The target is a TIGR01244 family phosphatase from Gammaproteobacteria.

Target sequence: MSNKINIFKISNDYSVAEQIFPEDLTEIKAAGFLAVICNRPDHEEFSQPTADAIADKCKKLGILFYHIPVLNMPIEDESIIKQHLIVKKSDGPVLAYCRSGQRSTVIWHAGLGNKLQIFDK

Starting nanobody, numbered sequentially along the chain: QVQLQESGGGLVQAGGSLRLSCATSTHTDSYPFMAWFRQAPGKEREFVAVLLTLASYTDYANSVKNRFTISRDNAKNTVYLQMNSLKPEDTAVYYCAAAKFPKDPRVAGEYDNWGQGTQVTVSS

Predicted structure:
């Protein structure tokens, strides 16, 4: 039985969380999330599930999965653009996660600015 | 939790410049949203500038755009606000603030950590 995960709602379409585990995805599905984005590179911590393990469970539950790992600071513009476009095109809410949710939070707000000229809506 | 200490305020004539400093008790990457707000007498605390530390992005209130610059020095754990072309309407107490998960980084209520403020007075 997994512990209750802490989800920070940023907007109606975008929420962030710390590291999730495959057993959390039934609750994530029931909460109405259509997609999950992993912003965490594999192998940051020994006990960390791989992105593929999360993706396999997402597939079984009909949740779309994307792996957009943040490897270096500052976070790359390509990752910000890709993540923002996934959320803009989604028909329902998206959950993004990393170790603490902070990288996922910054990606969202950086993509809302006009610096990257994201205009695909 | 983080402790924030502003400095660099003072009296300056219109058209002048000041640089505010916000010393932080932790590395500036520990809080991905570092912001400046200001409060003039009788007014609400208003957004001035924010730095998204993990992405090196900045955003500014329209009233200060192209006059103010937010920046940081990681070696000193310090965030700065460079204020140029100062106007009497810039007179306010300036506050440094930090947050991890703001819904809107331009909204004062989204910030949990605040400094004590530093007074900036711009005379005509």
């Amino acid at each position: 039985m997994s512990n209750k995960i802490n989800i920070f709602k940023i907007s109606n379409d975008y929420s962030v969380a710390e590291q999730i585990f495959p057993e959390d995805l039934t609750e994530i599905k029931a909460a109405g999330f259509l997609a999950v984005i992993c912003n965490r590179p594999d192998h940051e911590e020994f006990s960390q599930p791989t992105a593929d393990a999360i993706a396999d469970k997402c597939k079984k539950l009909g949740i779309l999965f994307y792996h957009i790992p943040v490897l270096n600071m500052p976070i790359e513009d390509e990752s910000i653009i890709k993540q923002h476009l996934i959320v803009k095109k989604s028909d329902g809410p998206v959950l993004a996660y990393c170790r603490s949710g902070q990288r996922s939070t910054v990606i969202w707000h950086a993509g809302l600015g006009n610096k990257l000229q994201i205009f695909d809506k | 939790q983080v402790q924030l200490q502003e400095s660099g305020g003072g009296l300056v004539q219109a058209g002048g410049s000041l640089r505010l400093s916000c010393a932080t008790s932790t590395h500036t990457d520990s809080y991905p949203f570092m912001a400046w707000f200001r409060q003039a007498p009788g007014k609400e605390r208003e957004f001035v500038a924010v730095l998204l530390t993990l992405a090196s992005y900045t955003d500014y209130a329209n009233s200060v755009k192209n006059r103010f610059t937010i920046s940081r020095d990681n070696a000193k754990n310090t965030v700065y606000l460079q204020m140029n072309s100062l106007k009497p309407e810039d007179t306010a107490v300036y506050y440094c603030a930090a947050a991890k998960f703001p819904k809107d980084p331009r909204v004062a209520g989204e910030y949990d950590n605040w400094g004590q403020g530093t007074q900036v007075t711009v005379s005509s």

All structures and changes in binding described here come from calculation, not experiment.

## Mutant 1: A55S

Binder A55, in CDR2, lightly brushes target P74, I75, I80, V106 and A110. What happens when it gains a hydroxyl?

Result: Predicted binding is reduced, and the starting design remains the parent. S55 no longer touches target I80, and binder Y57 loses its packing on target K115. A polar group probably sits poorly in these nonpolar surroundings.

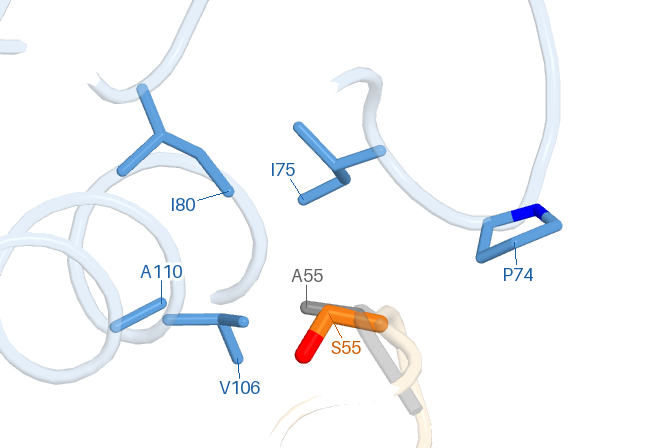
A55S near target P74, I75, I80, V106 and A110, with the old side chain gray, the new one orange and target residues blue. Throughout, dashed lines are the polar contacts of just the one model drawn; the text counts only contacts that most of the models share.

## Mutant 2: Y57F and K100T

In CDR2, binder Y57 hydrogen-bonds to target D77 and packs on I80, A110, K115 and L116. Binder K100, in CDR3, grazes target Q102 and T105. How do phenylalanine and threonine fare there?

Result: The calculation strongly disfavors the pair, so the parent stays. T100 packs on target Q102, while F57 keeps only A110. Without a hydroxyl it cannot bond to target D77, a likely cost, though either change could contribute.

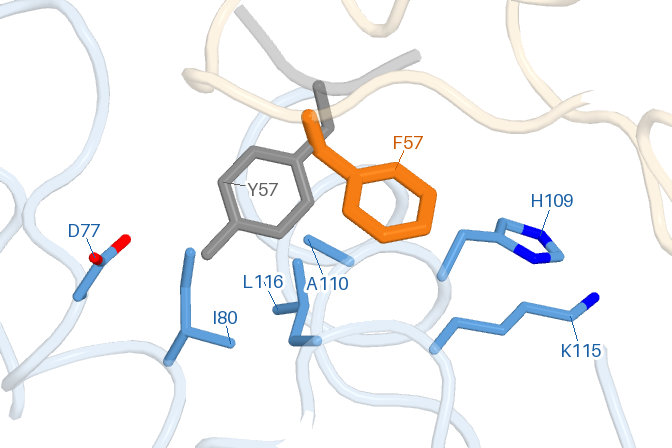
Y57F among target D77, I80, A110, K115 and L116.

## Mutant 3: Y57Q

Can glutamine, polar but flexible, stand in for binder Y57 against target D77 and its neighbors?

Result: The change is predicted to weaken binding and is dropped. Q57 packs only on target A110 and makes no bond to D77. The site seems to favor a hydrogen-bonding group held on a rigid ring.

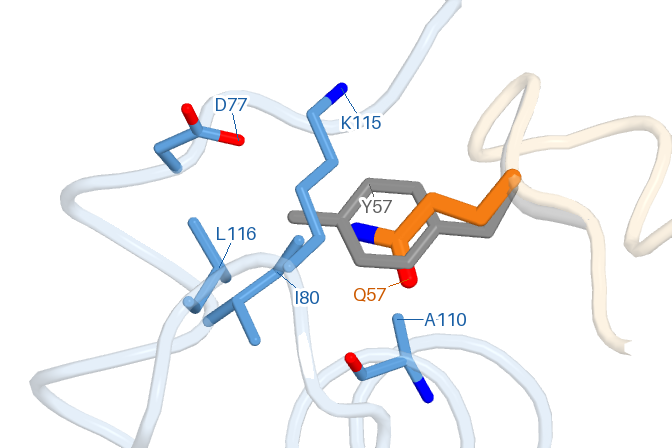
Y57Q with target D77, I80, A110, K115 and L116.

## Mutant 4: P32G, F33T and Y57R

In CDR1, binder P32 packs on target Q102 and V106, and binder F33 on target T105, V106 and H109. What if both shrink while arginine replaces binder Y57 beside target D77?

Result: The combination is predicted to be very harmful and is set aside. No reliable complex emerges. Removing nonpolar cover from the target's helix is a plausible cause, but the three effects cannot be separated.

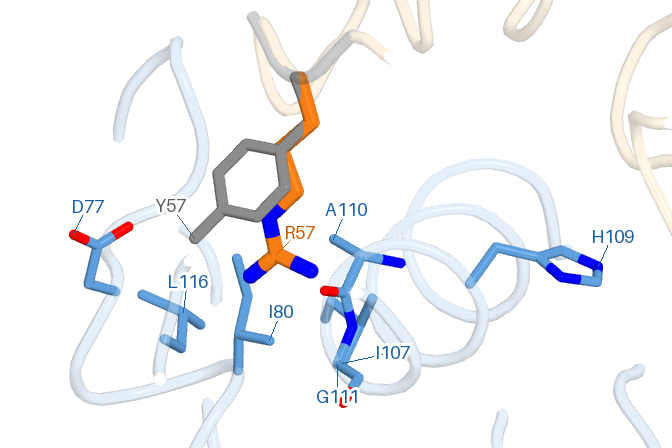
Y57R, overlaid on the parent's pose, near target D77, I80, A110 and L116.

## Mutant 5: F33L, L52K and D104Y

Binder F33 and L52 (CDR2) share target V106 and H109, with L52 also reaching A110. Binder D104, in CDR3, just touches target H109. What do leucine, lysine and tyrosine do in their places?

Result: Predicted binding is greatly reduced, and the parent is kept. The binder's placement becomes uncertain. Lysine may put a charge where nonpolar packing is needed, although it is not tested alone.

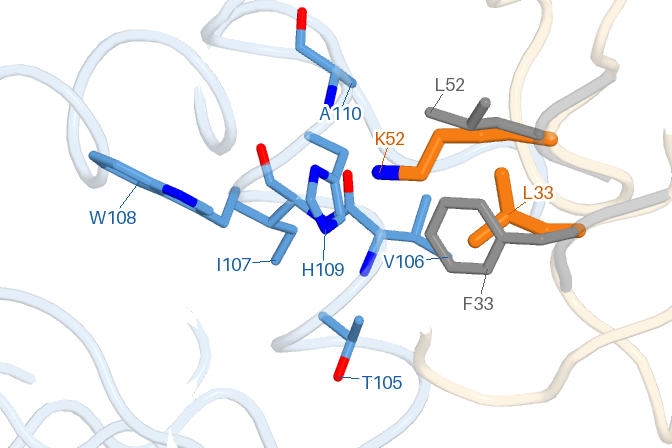
L52K and F33L, overlaid on the parent's pose, by target T105, V106, H109 and A110.

## Mutant 6: S56G and P105F

Binder S56, in CDR2, skims target P74 and K115, and binder P105, in CDR3, rests on target H109. How does the design respond to glycine and phenylalanine?

Result: The pair is heavily disfavored by the calculation and discarded. There is no dependable pose to inspect. Both changes could loosen their loops, and the larger ring might crowd target H109.

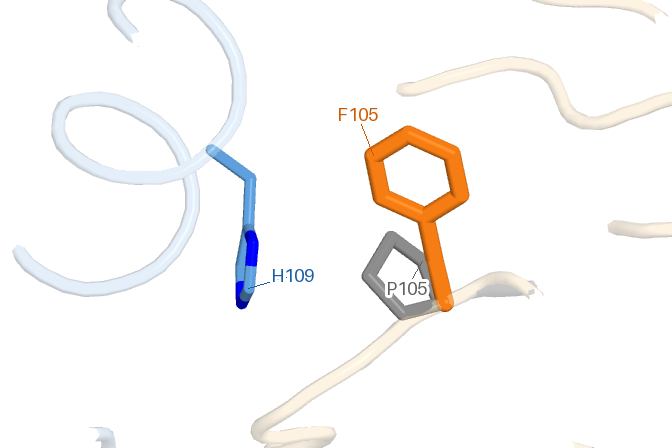
P105F, overlaid on the parent's pose, beside target H109.

## Mutant 7: Y57H, V107R and G109E

Binder Y57 bonds to target D77 and packs on I80, A110, K115 and L116, whereas binder V107 and G109, in CDR3, have no stable target contact. What follows from histidine at 57 and charges at the other two?

Result: Predicted binding is improved, and this mutant becomes the parent. H57 retains the bond to target D77 and the packing on A110, K115 and L116, though not I80. Like tyrosine, it offers a ring that can donate a hydrogen bond. Binder R107 and E109 form no lasting contacts, so the contacts do not explain the gain or show which change supplies it.

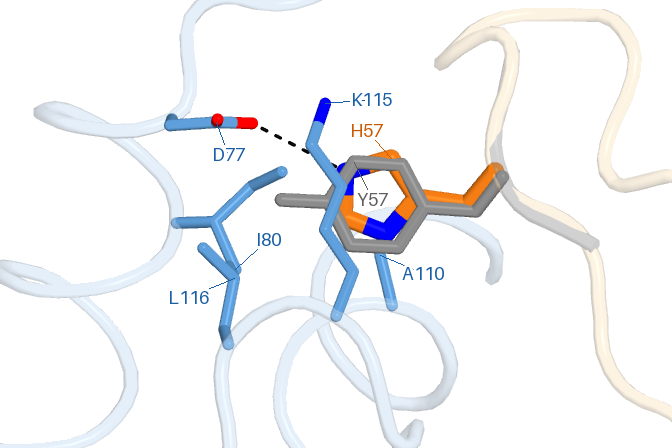
Y57H with target D77, I80, A110, K115 and L116.

## Mutant 8: P32R, L54P and S56I

Binder L54, in CDR2, packs on target M73, Q102, R103 and V106 and shares a backbone hydrogen bond with I75. Binder P32 lies on target Q102 and V106, and binder S56 on target P74. What is the effect of changing all three?

Result: The set is predicted to weaken binding sharply and is not kept. No trustworthy pose is found. Proline lacks a backbone NH and restricts the loop, which could disrupt the pairing with target I75, but the other changes may also matter.

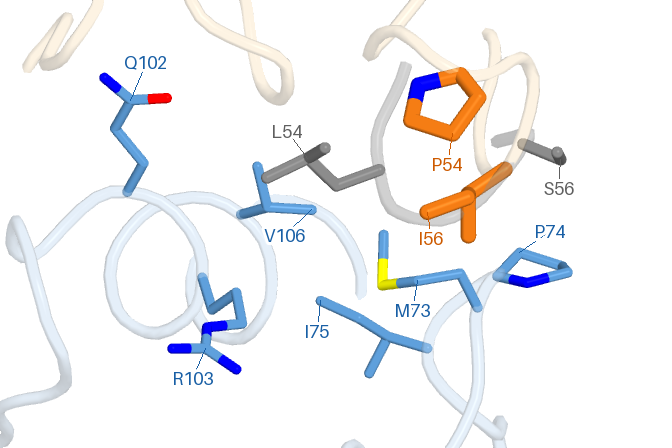
L54P and S56I, overlaid on the parent's pose, near target M73, P74, I75, Q102, R103 and V106.

## Mutant 9: F33K

The ring of binder F33 covers target T105, V106 and H109. Can lysine serve there?

Result: This single change is predicted to be very harmful, leaving the parent in place. The complex cannot be modelled with confidence. A flexible, charged chain probably cannot replace a broad nonpolar face against this helix.

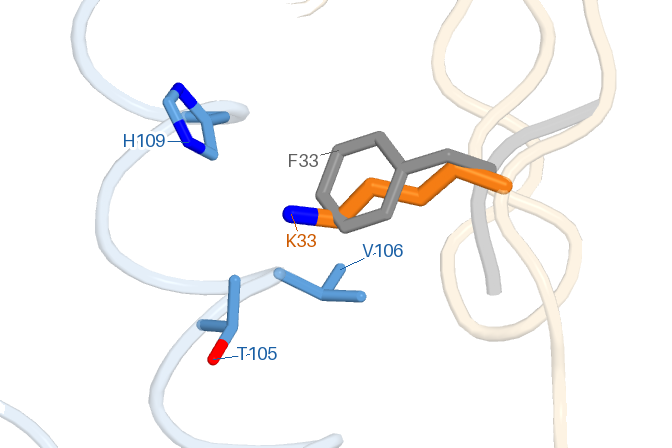
F33K, overlaid on the parent's pose, against target T105, V106 and H109.

## Mutant 10: L52I

Binder L52 sits against target V106, H109 and A110. What about its isomer, isoleucine?

Result: Predicted binding is much reduced, and leucine stays. The mutant has no convincing docked position. Isoleucine is similarly hydrophobic but branches closer to the backbone, which suggests that exact shape matters here.

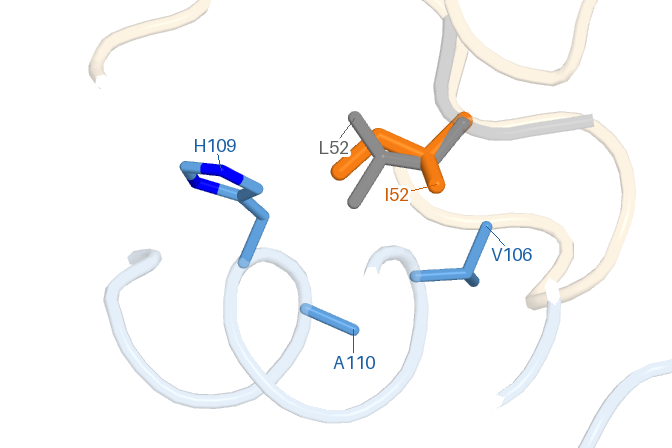
L52I by target V106, H109 and A110.

## Mutant 11: L52D

Aspartate branches where leucine does but carries a negative charge. How does it fare in place of binder L52, facing target V106, H109 and A110?

Result: The calculation strongly disfavors it, and the parent is unchanged. Again the pose is unreliable. Burying a charge here is probably costly, so the position appears to need both leucine's shape and its nonpolar character.

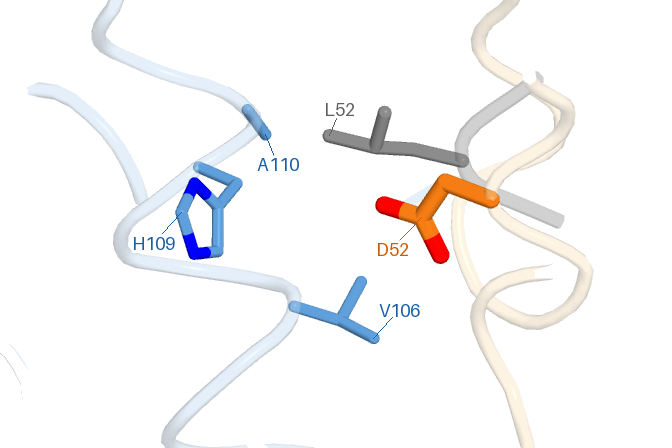
L52D by target V106, H109 and A110.

## Mutant 12: D59Q

Binder D59, in CDR2, hydrogen-bonds to target N114. What does the longer, neutral glutamine do?

Result: The change is predicted to strengthen binding, making this the new parent. Q59 bonds to the backbone of target H109 instead. Its amide can donate a hydrogen bond, unlike a charged aspartate, and the end of a helix may be a firmer anchor than the loop holding N114.

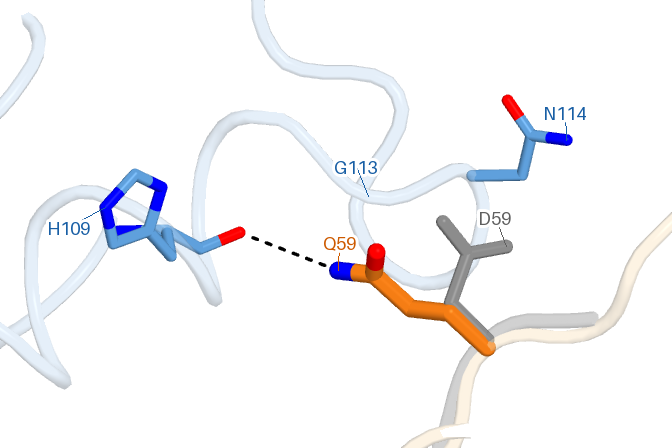
D59Q with target H109, G113 and N114.

## Mutant 13: P32N, A55Q and D104T

Binder P32 packs on target Q102 and V106, binder A55 brushes the patch around target I75, and binder D104 grazes target H109. What happens with neutral polar residues at all three?

Result: Predicted binding is greatly reduced, and none is carried forward. The binder's position is left in doubt. Losing proline's packing or crowding the alanine site could each be responsible.

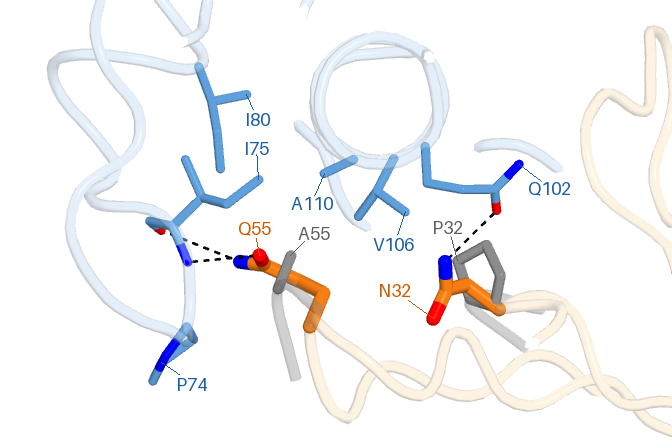
A55Q and P32N near target P74, I75, I80, Q102, V106 and A110.

## Mutant 14: S56R and K100Y

In the parent, binder S56 packs on target P74 and binder K100 on target Q102. How do arginine and tyrosine compare?

Result: The pair is disfavored by the calculation and dropped. Both new residues keep the same partners, but binder P32 loses its packing on target V106. The extra bulk may shift the binder slightly without adding a contact.

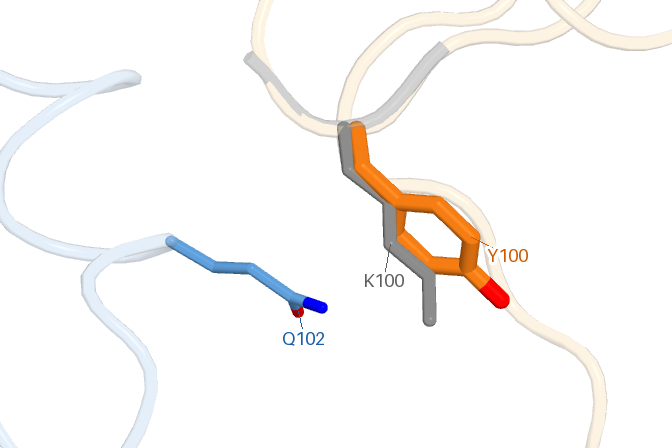
K100Y beside target Q102.

## Mutant 15: S56Y and P102Y

Binder S56 rests on target P74, and binder P102, in CDR3, uses its backbone to hydrogen-bond to target H109. What if both become tyrosine?

Result: The pair is predicted to weaken binding markedly, so the parent stands. Both contacts survive, yet binder P32 again parts from target V106. That alone hardly explains so large a loss, and giving up proline's stiffness in CDR3 may contribute.

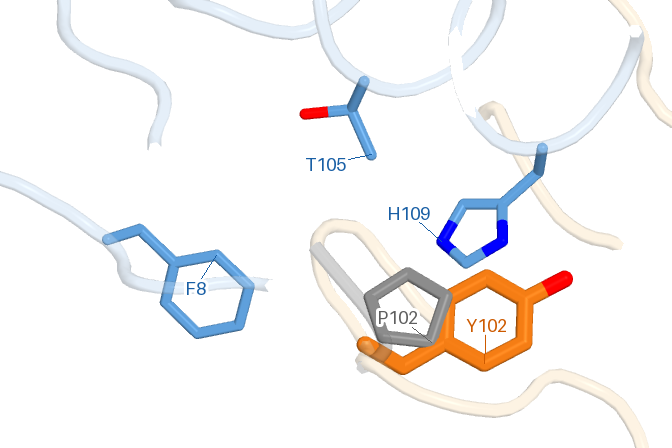
P102Y near target F8, T105 and H109.

## Mutant 16: F101L and D112N

In CDR3, binder F101 packs on target F8, V16, S100, G101 and Q102, while binder D112 makes no steady contact. What comes of leucine and asparagine here?

Result: The pair is predicted to be helpful and gives the next parent. L101 keeps target F8, G101 and Q102, gives up V16 and S100, and gains T105. Binder N112 still has no steady partner. Leucine may settle better against the target's helix, but the removed charge could also contribute.

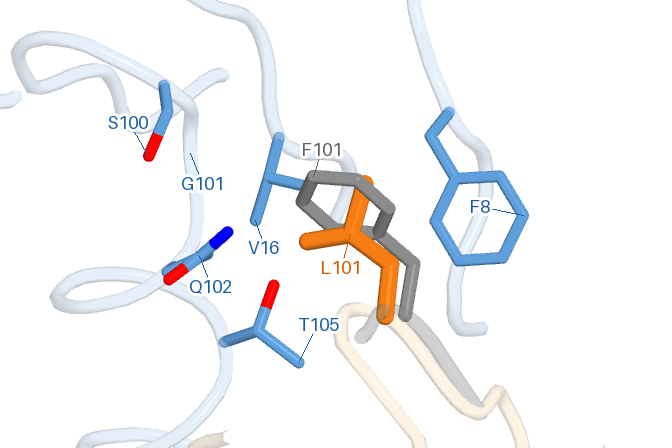
F101L among target F8, V16, S100, G101, Q102 and T105.

## Mutant 17: A55S

Binder A55 still lightly touches target P74, I75, I80, V106 and A110. How does serine fare in the current parent?

Result: Predicted binding is reduced, and alanine is retained. S55 keeps those light contacts, but binder H57 loses its packing on target L116. In both backgrounds, the hydroxyl seems to unsettle nearby position 57.

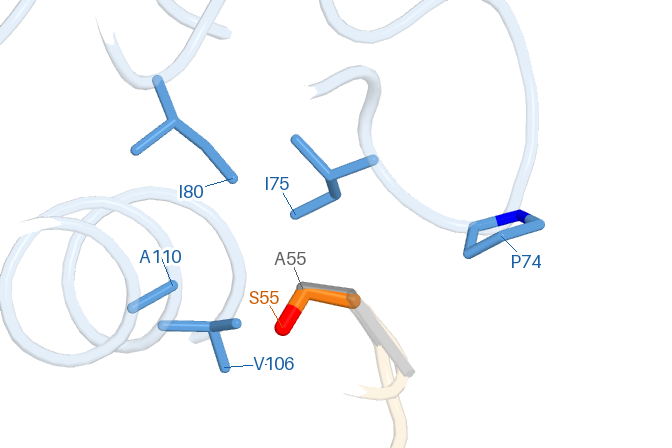
A55S with target P74, I75, I80, V106 and A110.

## What the predictions favor

The best design is mutant 16, carrying Y57H, D59Q, F101L, V107R, G109E and D112N. Its interface is confidently modelled, and it is predicted to bind far better than the start.

Final sequence: QVQLQESGGGLVQAGGSLRLSCATSTHTDSYPFMAWFRQAPGKEREFVAVLLTLASHTQYANSVKNRFTISRDNAKNTVYLQMNSLKPEDTAVYYCAAAKLPKDPRRAEEYNNWGQGTQVTVSS

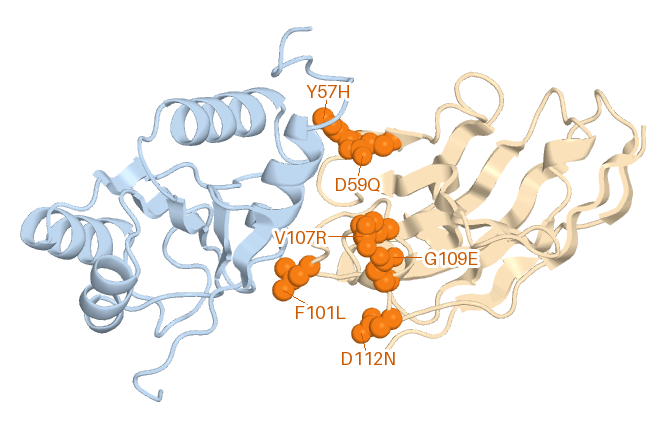
The final complex, with the target pale blue, the binder pale orange and side chains that differ from the start as orange spheres.

The predictions favor close nonpolar packing on the target helix bearing Q102, T105, V106, H109 and A110. Binder P32, F33, L52, L54, L101 and P105 supply it. Single changes give the clearest evidence for phenylalanine at 33 and leucine at 52, while the others are tested only in combination.

Around this core, the modelled interface uses hydrogen bonds. The backbones of binder L54 and P102 bond to target I75 and H109, respectively, and binder Q59 reaches the backbone of target H109. Binder position 57 does best with a ring that can bond to target D77, either histidine or tyrosine.

The calculations argue against charge at binder 33 or 52, isoleucine at 52, a hydroxyl at 55 and glutamine at 57. Less certainly, they discourage bulk at binder 56 and replacing the prolines at 32, 102 and 105.